The target is a bacterial protein containing the N-terminal domain of the ATP synthase F1 delta/epsilon subunit. Its site is a surface of beta strands and adjoining loops, where hydrophobic side chains lie among charged and polar ones.

Target sequence: MFGNGKNDSKVESFQLKILSPDKKYFDGEAISVSATNQHGPFDVLAEHTNFFSLLSSGVMVVKTSGGDLPIPMKTGIIKVANHQVIAFVNI

The binder is a nanobody, starting from: QVQLQESGGGLVQAGGSLRLSCAASGSTSDIFITGWYRQAPGKEREFVAGIFDVGGTLYADSVKGRFTISRDNAKNTVYLQMNSLKPEDTAVYYCAVLDIDDDTNLGEVDPDDFYWGQGTQVTVSS

Predicted starting complex, target first:
Amino acid sequence: MFGNGKNDSKVESFQLKILSPDKKYFDGEAISVSATNQHGPFDVLAEHTNFFSLLSSGVMVVKTSGGDLPIPMKTGIIKVANHQVIAFVNI
Amino acid sequence: QVQLQESGGGLVQAGGSLRLSCAASGSTSDIFITGWYRQAPGKEREFVAGIFDVGGTLYADSVKGRFTISRDNAKNTVYLQMNSLKPEDTAVYYCAVLDIDDDTNLGEVDPDDFYWGQGTQVTVSS
Repeated sequence: MFGNGKNDSKVESFQLKILSPDKKYFDGEAISVSATNQHGPFDVLAEHTNFFSLLSSGVMVVKTSGGDLPIPMKTGIIKVANHQVIAFVNI
Repeated sequence: QVQLQESGGGLVQAGGSLRLSCAASGSTSDIFITGWYRQAPGKEREFVAGIFDVGGTLYADSVKGRFTISRDNAKNTVYLQMNSLKPEDTAVYYCAVLDIDDDTNLGEVDPDDFYWGQGTQVTVSS
């Protein structure tokens, strides 16, 4: 489980894209994205280090400044690189 | 810039095996994802198995334990070994790749960046 635990009055965000070969499910700024892998639930926050994970079936939750967006999915992966996050999901 | 050639489909009796191949040519040095998808008549295309440049494989629950995806980097070819085939596995199987230049930008990727093969028919008779 990775994330920064310090309290900060300014909320940092990152660019997030969630897609399948058929469509985009999210493309924009996110405060966090929550998902589940073989080790359990985890969160990706701004300034996360490079990271790759296979995803378990469940609901990805994208937290944005405008609210939360749930994205149900069966399988997928998530990759964090260069302060950008991309997830490939199969629903 | 990536071209895919699928092969290995055919007719097989239930319980039998087939090995599908997906040979990639062109600009293949940046392939991030190679996957197999299948579509049966009247159904939506579904994910079967995937293999990733960083290592790791992913399988749909319906094929886990029966199918194995593997890669031969020297030949730029990805294989799907299908064992213990069932009539429910009957479908057109498609190879798909996502070719990302990692030093450019993950945020520019979209669904139109996937390259698809033409598909190969797998028919499993009872």

Numbering is sequential along each chain. All structures and effects on binding are computed, so they are plausible estimates rather than measurements. Each candidate makes one or more swaps in the baseline, the best binder so far.

The first candidate is F114I in CDR3, where the phenylalanine rests against target P21 and F88. Predicted affinity falls sharply, and the binder has no reliable placement. Isoleucine probably cannot cover the same surface as the flat ring.

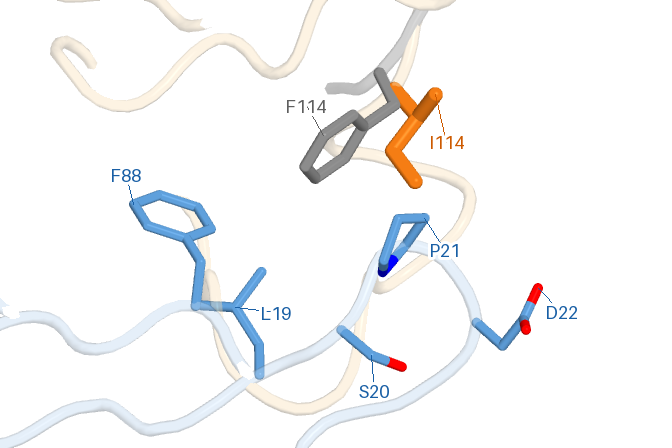
F114I overlaid on the baseline pose near target P21 and F88, with the old side chain gray, the new one orange and target residues blue. The close-ups each come from a single predicted structure, whose polar contacts are dashed; only those that persist from model to model count as bonds in the text.

L98M+I100Q+V109I alters three CDR3 residues. L98 contacts target F88, I100 grazes it, and V109 lies against target I86 and F88 while its backbone hydrogen-bonds to K17. This candidate is far inferior by the score, with no dependable bound structure. The fit around target F88 may be disturbed, but no single swap can be blamed.

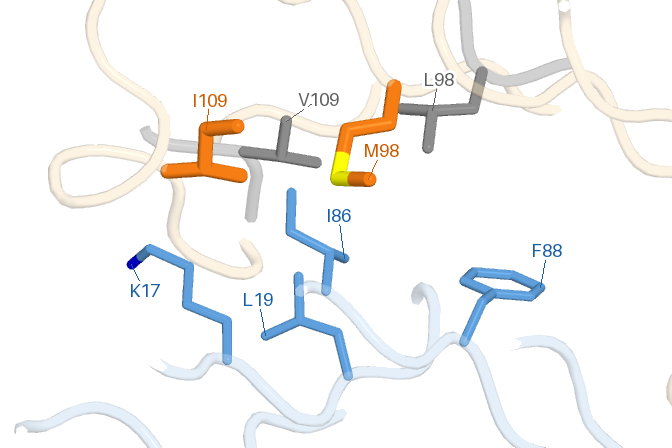
V109I and L98M beside target K17, L19, I86 and F88.

F32L+D110L replaces a CDR1 ring that touches target F52, I77, K79 and F88, along with a CDR3 aspartate that brushes target L19 and K24. Predicted affinity falls steeply, and the binding geometry becomes uncertain. Losing either the ring or a negative charge near lysine could be responsible.

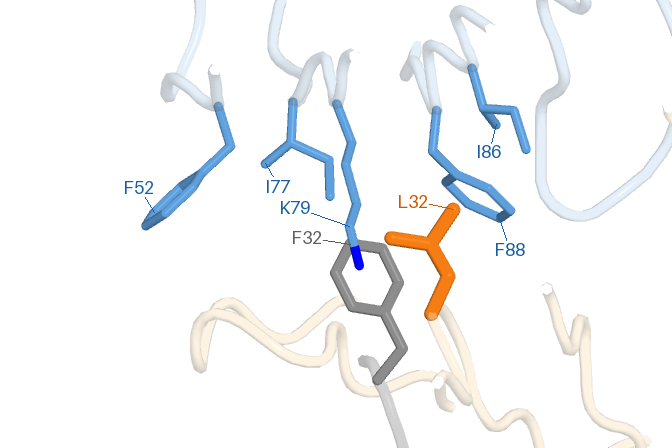
F32L among target F52, I77, K79, I86 and F88.

F32T changes only that CDR1 ring, with its four target neighbors. The result is much inferior by the score and cannot be placed with confidence. A small, polar threonine presumably cannot bridge the hydrophobic surface that phenylalanine spans.

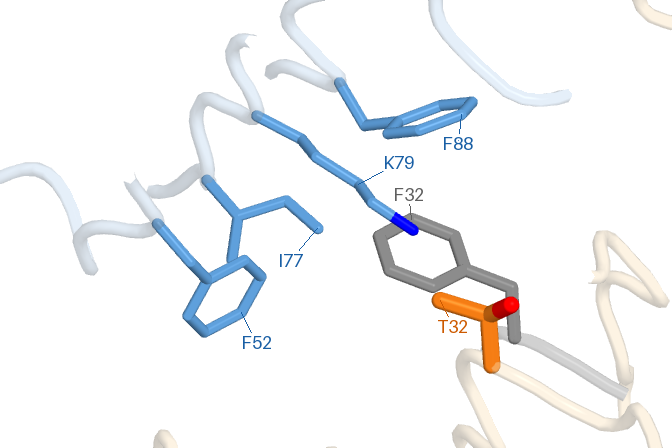
F32T facing target F52, I77, K79 and F88.

F32M+V54M+P111D replaces the same ring, a CDR2 valine touching target F52, and a CDR3 proline lying along target P21 through K24. A large fall in predicted affinity follows, again without a trustworthy pose. Flexible methionine may substitute poorly for the ring, and aspartate may repel target D22, but these effects are not separated.

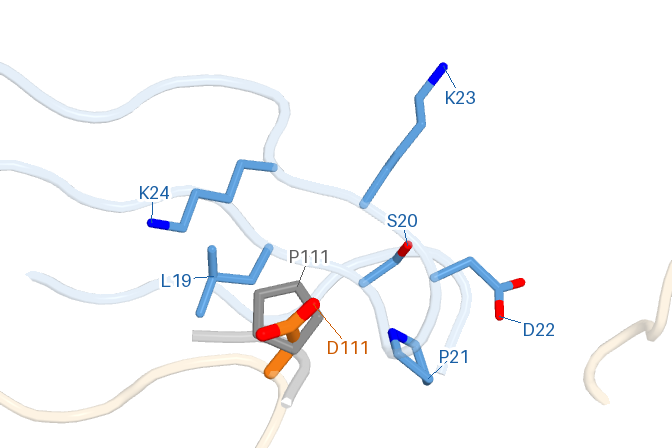
P111D alongside the target stretch from L19 to K24.

L106S removes a CDR3 leucine that contacts target K79, A81, Q84 and I86 and makes a backbone hydrogen bond to Q84. By the score it is far inferior, and no clear binding mode emerges. Serine could offer the same backbone bond, so the likely cost is the loss of nonpolar bulk.

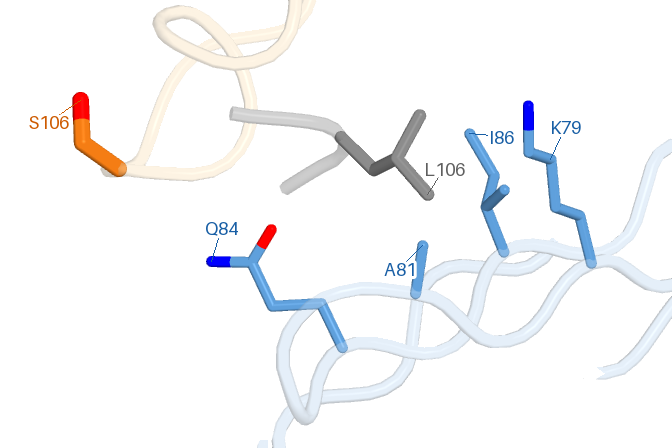
L106S overlaid on the baseline pose near target K79, A81, Q84 and I86.

L106Y+G107L changes that leucine and the next glycine, whose backbone hydrogen-bonds to target K17 and Q84. Predicted affinity rises, and the pair enters the baseline. Y106 lies against target K79 and A81 and keeps the backbone bond to Q84. L107 retains the bond to target K17, trades the one to Q84 for packing, and reaches Q15, while binder V109 loses contact with target F88. The larger side chains may bury more surface, although their separate contributions are unknown.

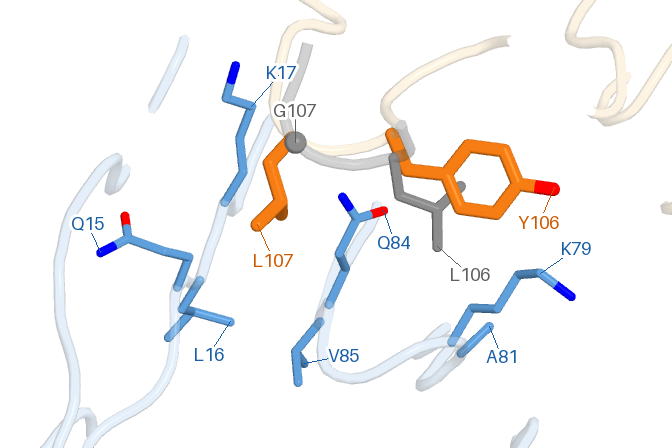
L106Y and G107L with target Q15, K17, K79, A81 and Q84.

L58N changes a CDR2 leucine that sits against target L54 and G76. This candidate is far superior by the score and becomes the baseline. N58 contacts target T75 and hydrogen-bonds to the backbone of G76 and I91. Elsewhere, binder Y37 gains a bond to the backbone of target N90, and binder I33 and P111 reach target I91 and L19, respectively. The amide probably satisfies backbone groups that leucine cannot, helping to hold the target's C-terminus against the nanobody.

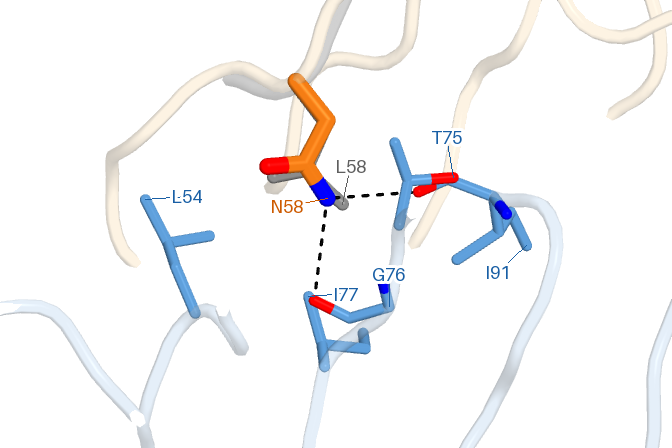
L58N near target L54, T75, G76, I77 and I91.

Y106F+V109I+F114L makes three conservative CDR3 swaps. In this baseline, Y106 touches target K79, A81, Q84 and I86, V109 meets target K17 and I86, and F114 contacts target P21, F88 and I91. Predicted affinity falls heavily, leaving no reliable complex. F114L is a plausible cause given the earlier result for F114I, though the other swaps may contribute.

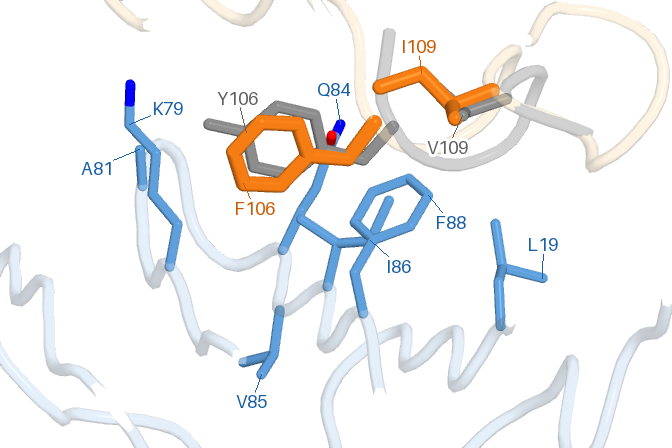
Y106F and V109I near target K79, A81, Q84, I86 and F88.

I33Y+L107G+D110E spans CDR1 and CDR3. I33 contacts target I77, F88 and I91, L107 touches target Q15 and bonds through its backbone to K17, and D110 forms a salt bridge with target K24. The combination is superior by the score, and all three swaps are carried forward.

E110 now pairs with both target K17 and K24, despite approaching the like charge of D27. Y33 touches only target I91, and the restored G107 keeps its backbone bond. Binder D102, D103 and T104 gain contacts with target A81, N82 and Q84, respectively, while binder F32 loses target I77 and binder N105 loses its bond to Q84. Glutamate's longer reach is a plausible benefit, but it is not tested alone.

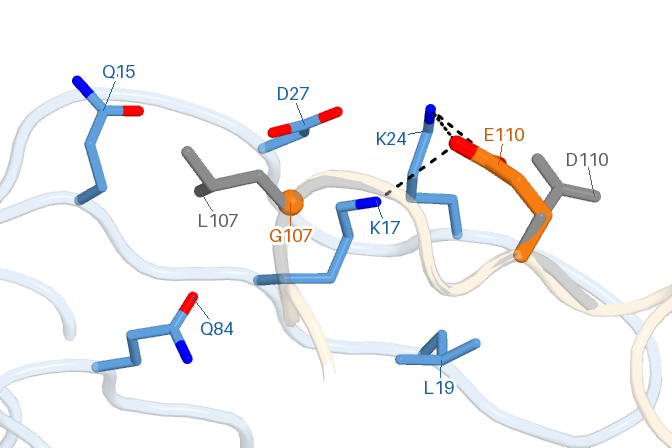
D110E and L107G with target Q15, K17, K24, D27 and Q84.

Y106D replaces the tyrosine now spread across target K79, A81, Q84, V85 and I86. Predicted affinity falls markedly, and the pose is unresolved. As with serine, a short polar side chain seems unable to cover this patch, even with a lysine nearby to attract its charge.

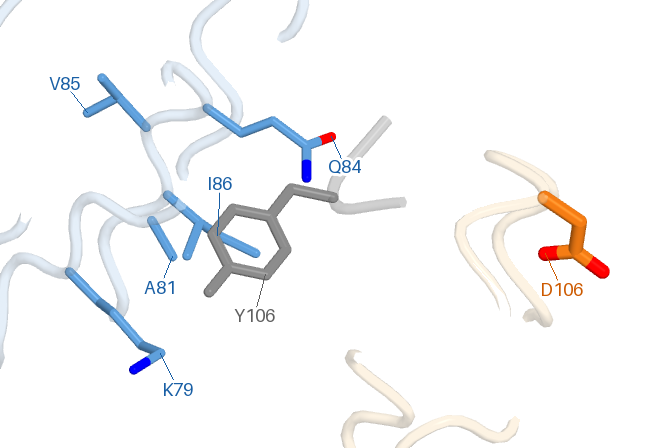
Y106D overlaid on the baseline pose near target K79, A81, Q84, V85 and I86.

N58S+Y106L+F114M changes that tyrosine, the asparagine bonded to target G76 and I91, and the ring against target P21, F88 and I91. It proves far inferior by the score. L106 preserves the tyrosine's contacts, but S58 loses both hydrogen bonds and only skims target Q38 and L54, and M114 loses target P21. Binder Y33 and F47 also release target I91, and binder Y37 loses its bond to N90. This pattern points toward positions 58 and 114 without isolating either.

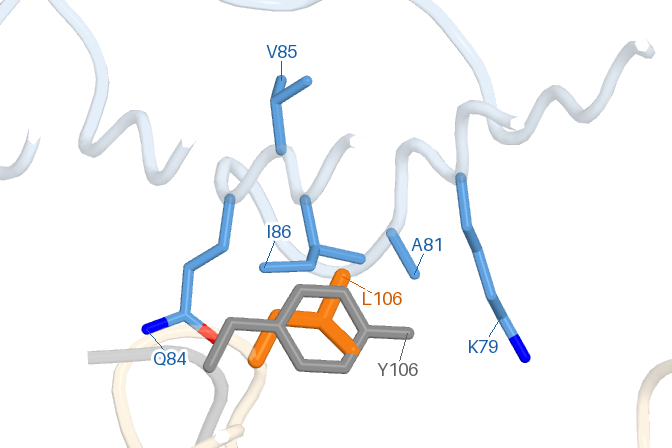
Y106L against target K79, A81, Q84, V85 and I86.

I100L exchanges a CDR3 isoleucine resting on target F88 for its isomer. Predicted affinity is essentially unchanged, so the baseline keeps I100. L100 touches target K79 as well as F88, while binder D103 loses its bond to target N82 and binder Y106 loses contact with A81. These small changes may offset each other.

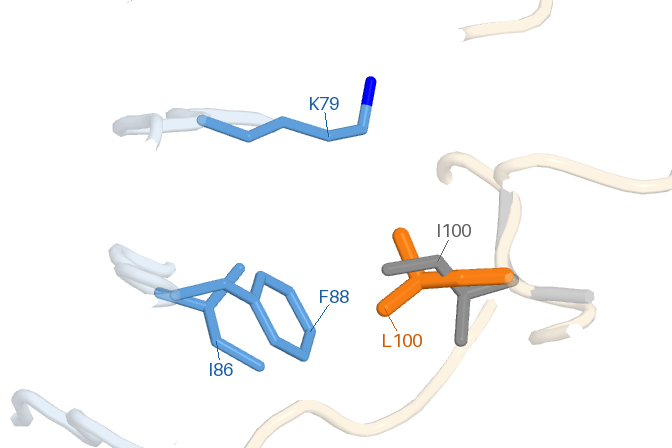
I100L beside target K79, I86 and F88.

F114L, now on its own, replaces the ring that meets target P21, F88 and I91. The score marks it as greatly inferior. Leucine retains the first two contacts but misses I91, and binder N58 and Y37 lose their hydrogen bonds to the target backbone. New contacts from binder Y33 to target F88 and from binder I100 to target I86 do not compensate. The ring may therefore help position the target's C-terminus for those bonds.

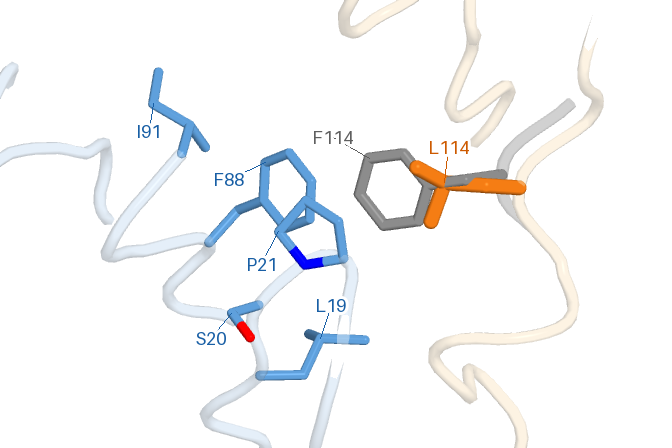
F114L near target L19, S20, P21, F88 and I91.

T57S+L98E+F114I changes the same ring, a CDR2 threonine in marginal contact with target L54, and the CDR3 leucine on target F88. Predicted affinity falls a long way, and no credible placement remains. F114I has already been costly alone, and a carboxylate beside hydrophobic target F88 may add a penalty.

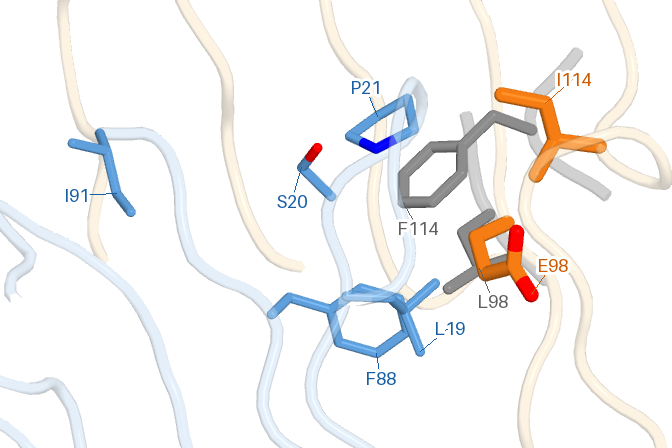
F114I and L98E near target L19, P21, F88 and I91.

D103G removes a CDR3 side chain that hydrogen-bonds to target N82. The candidate is about level with the baseline by the score and is not adopted. Glycine makes no persistent target contact, suggesting that this bond contributes little.

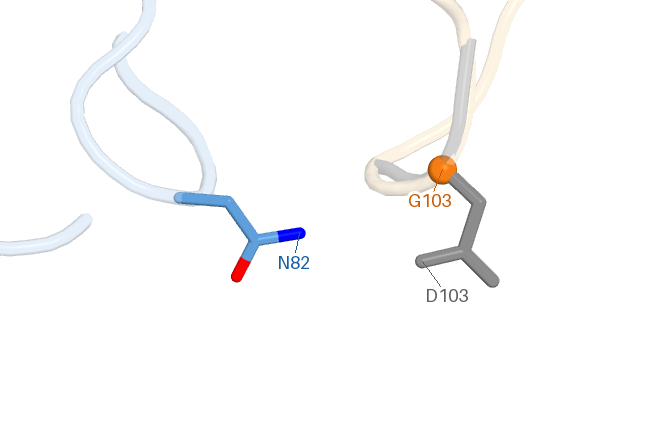
D103G next to target N82.

The best design overall carries I33Y+L58N+L106Y+D110E. Its predicted affinity is far above that of the starting nanobody, and its interface is modelled with confidence.

Final sequence: QVQLQESGGGLVQAGGSLRLSCAASGSTSDIFYTGWYRQAPGKEREFVAGIFDVGGTNYADSVKGRFTISRDNAKNTVYLQMNSLKPEDTAVYYCAVLDIDDDTNYGEVEPDDFYWGQGTQVTVSS

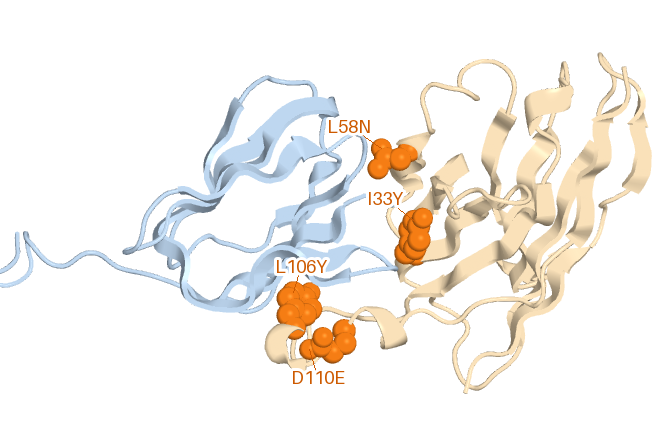
The final complex, with the target pale blue, the binder pale orange and side chains that differ from the start as orange spheres.

The predictions favor a binder that covers this target's hydrophobic surface with large side chains and meets its available backbone with polar ones. Phenylalanine is preferred at binder position 32, against target F52 and K79, and at 114, against target P21, F88 and I91. Position 106 calls for bulk, such as tyrosine or leucine, over target K79, A81 and I86. The clearest single gain comes from asparagine at 58, bonded to the backbone of target G76 and I91. Glutamate at 110, pairing with target K17 and K24, and tyrosine at 33 are favored as part of a combination.

Binder positions 100 and 103 tolerate the single swaps tried. The predictions argue against replacing either phenylalanine with a smaller, nonaromatic residue, or placing a short polar residue at 106. Changes to binder L98, V109 and P111 also merit caution, although that evidence comes only from combined swaps.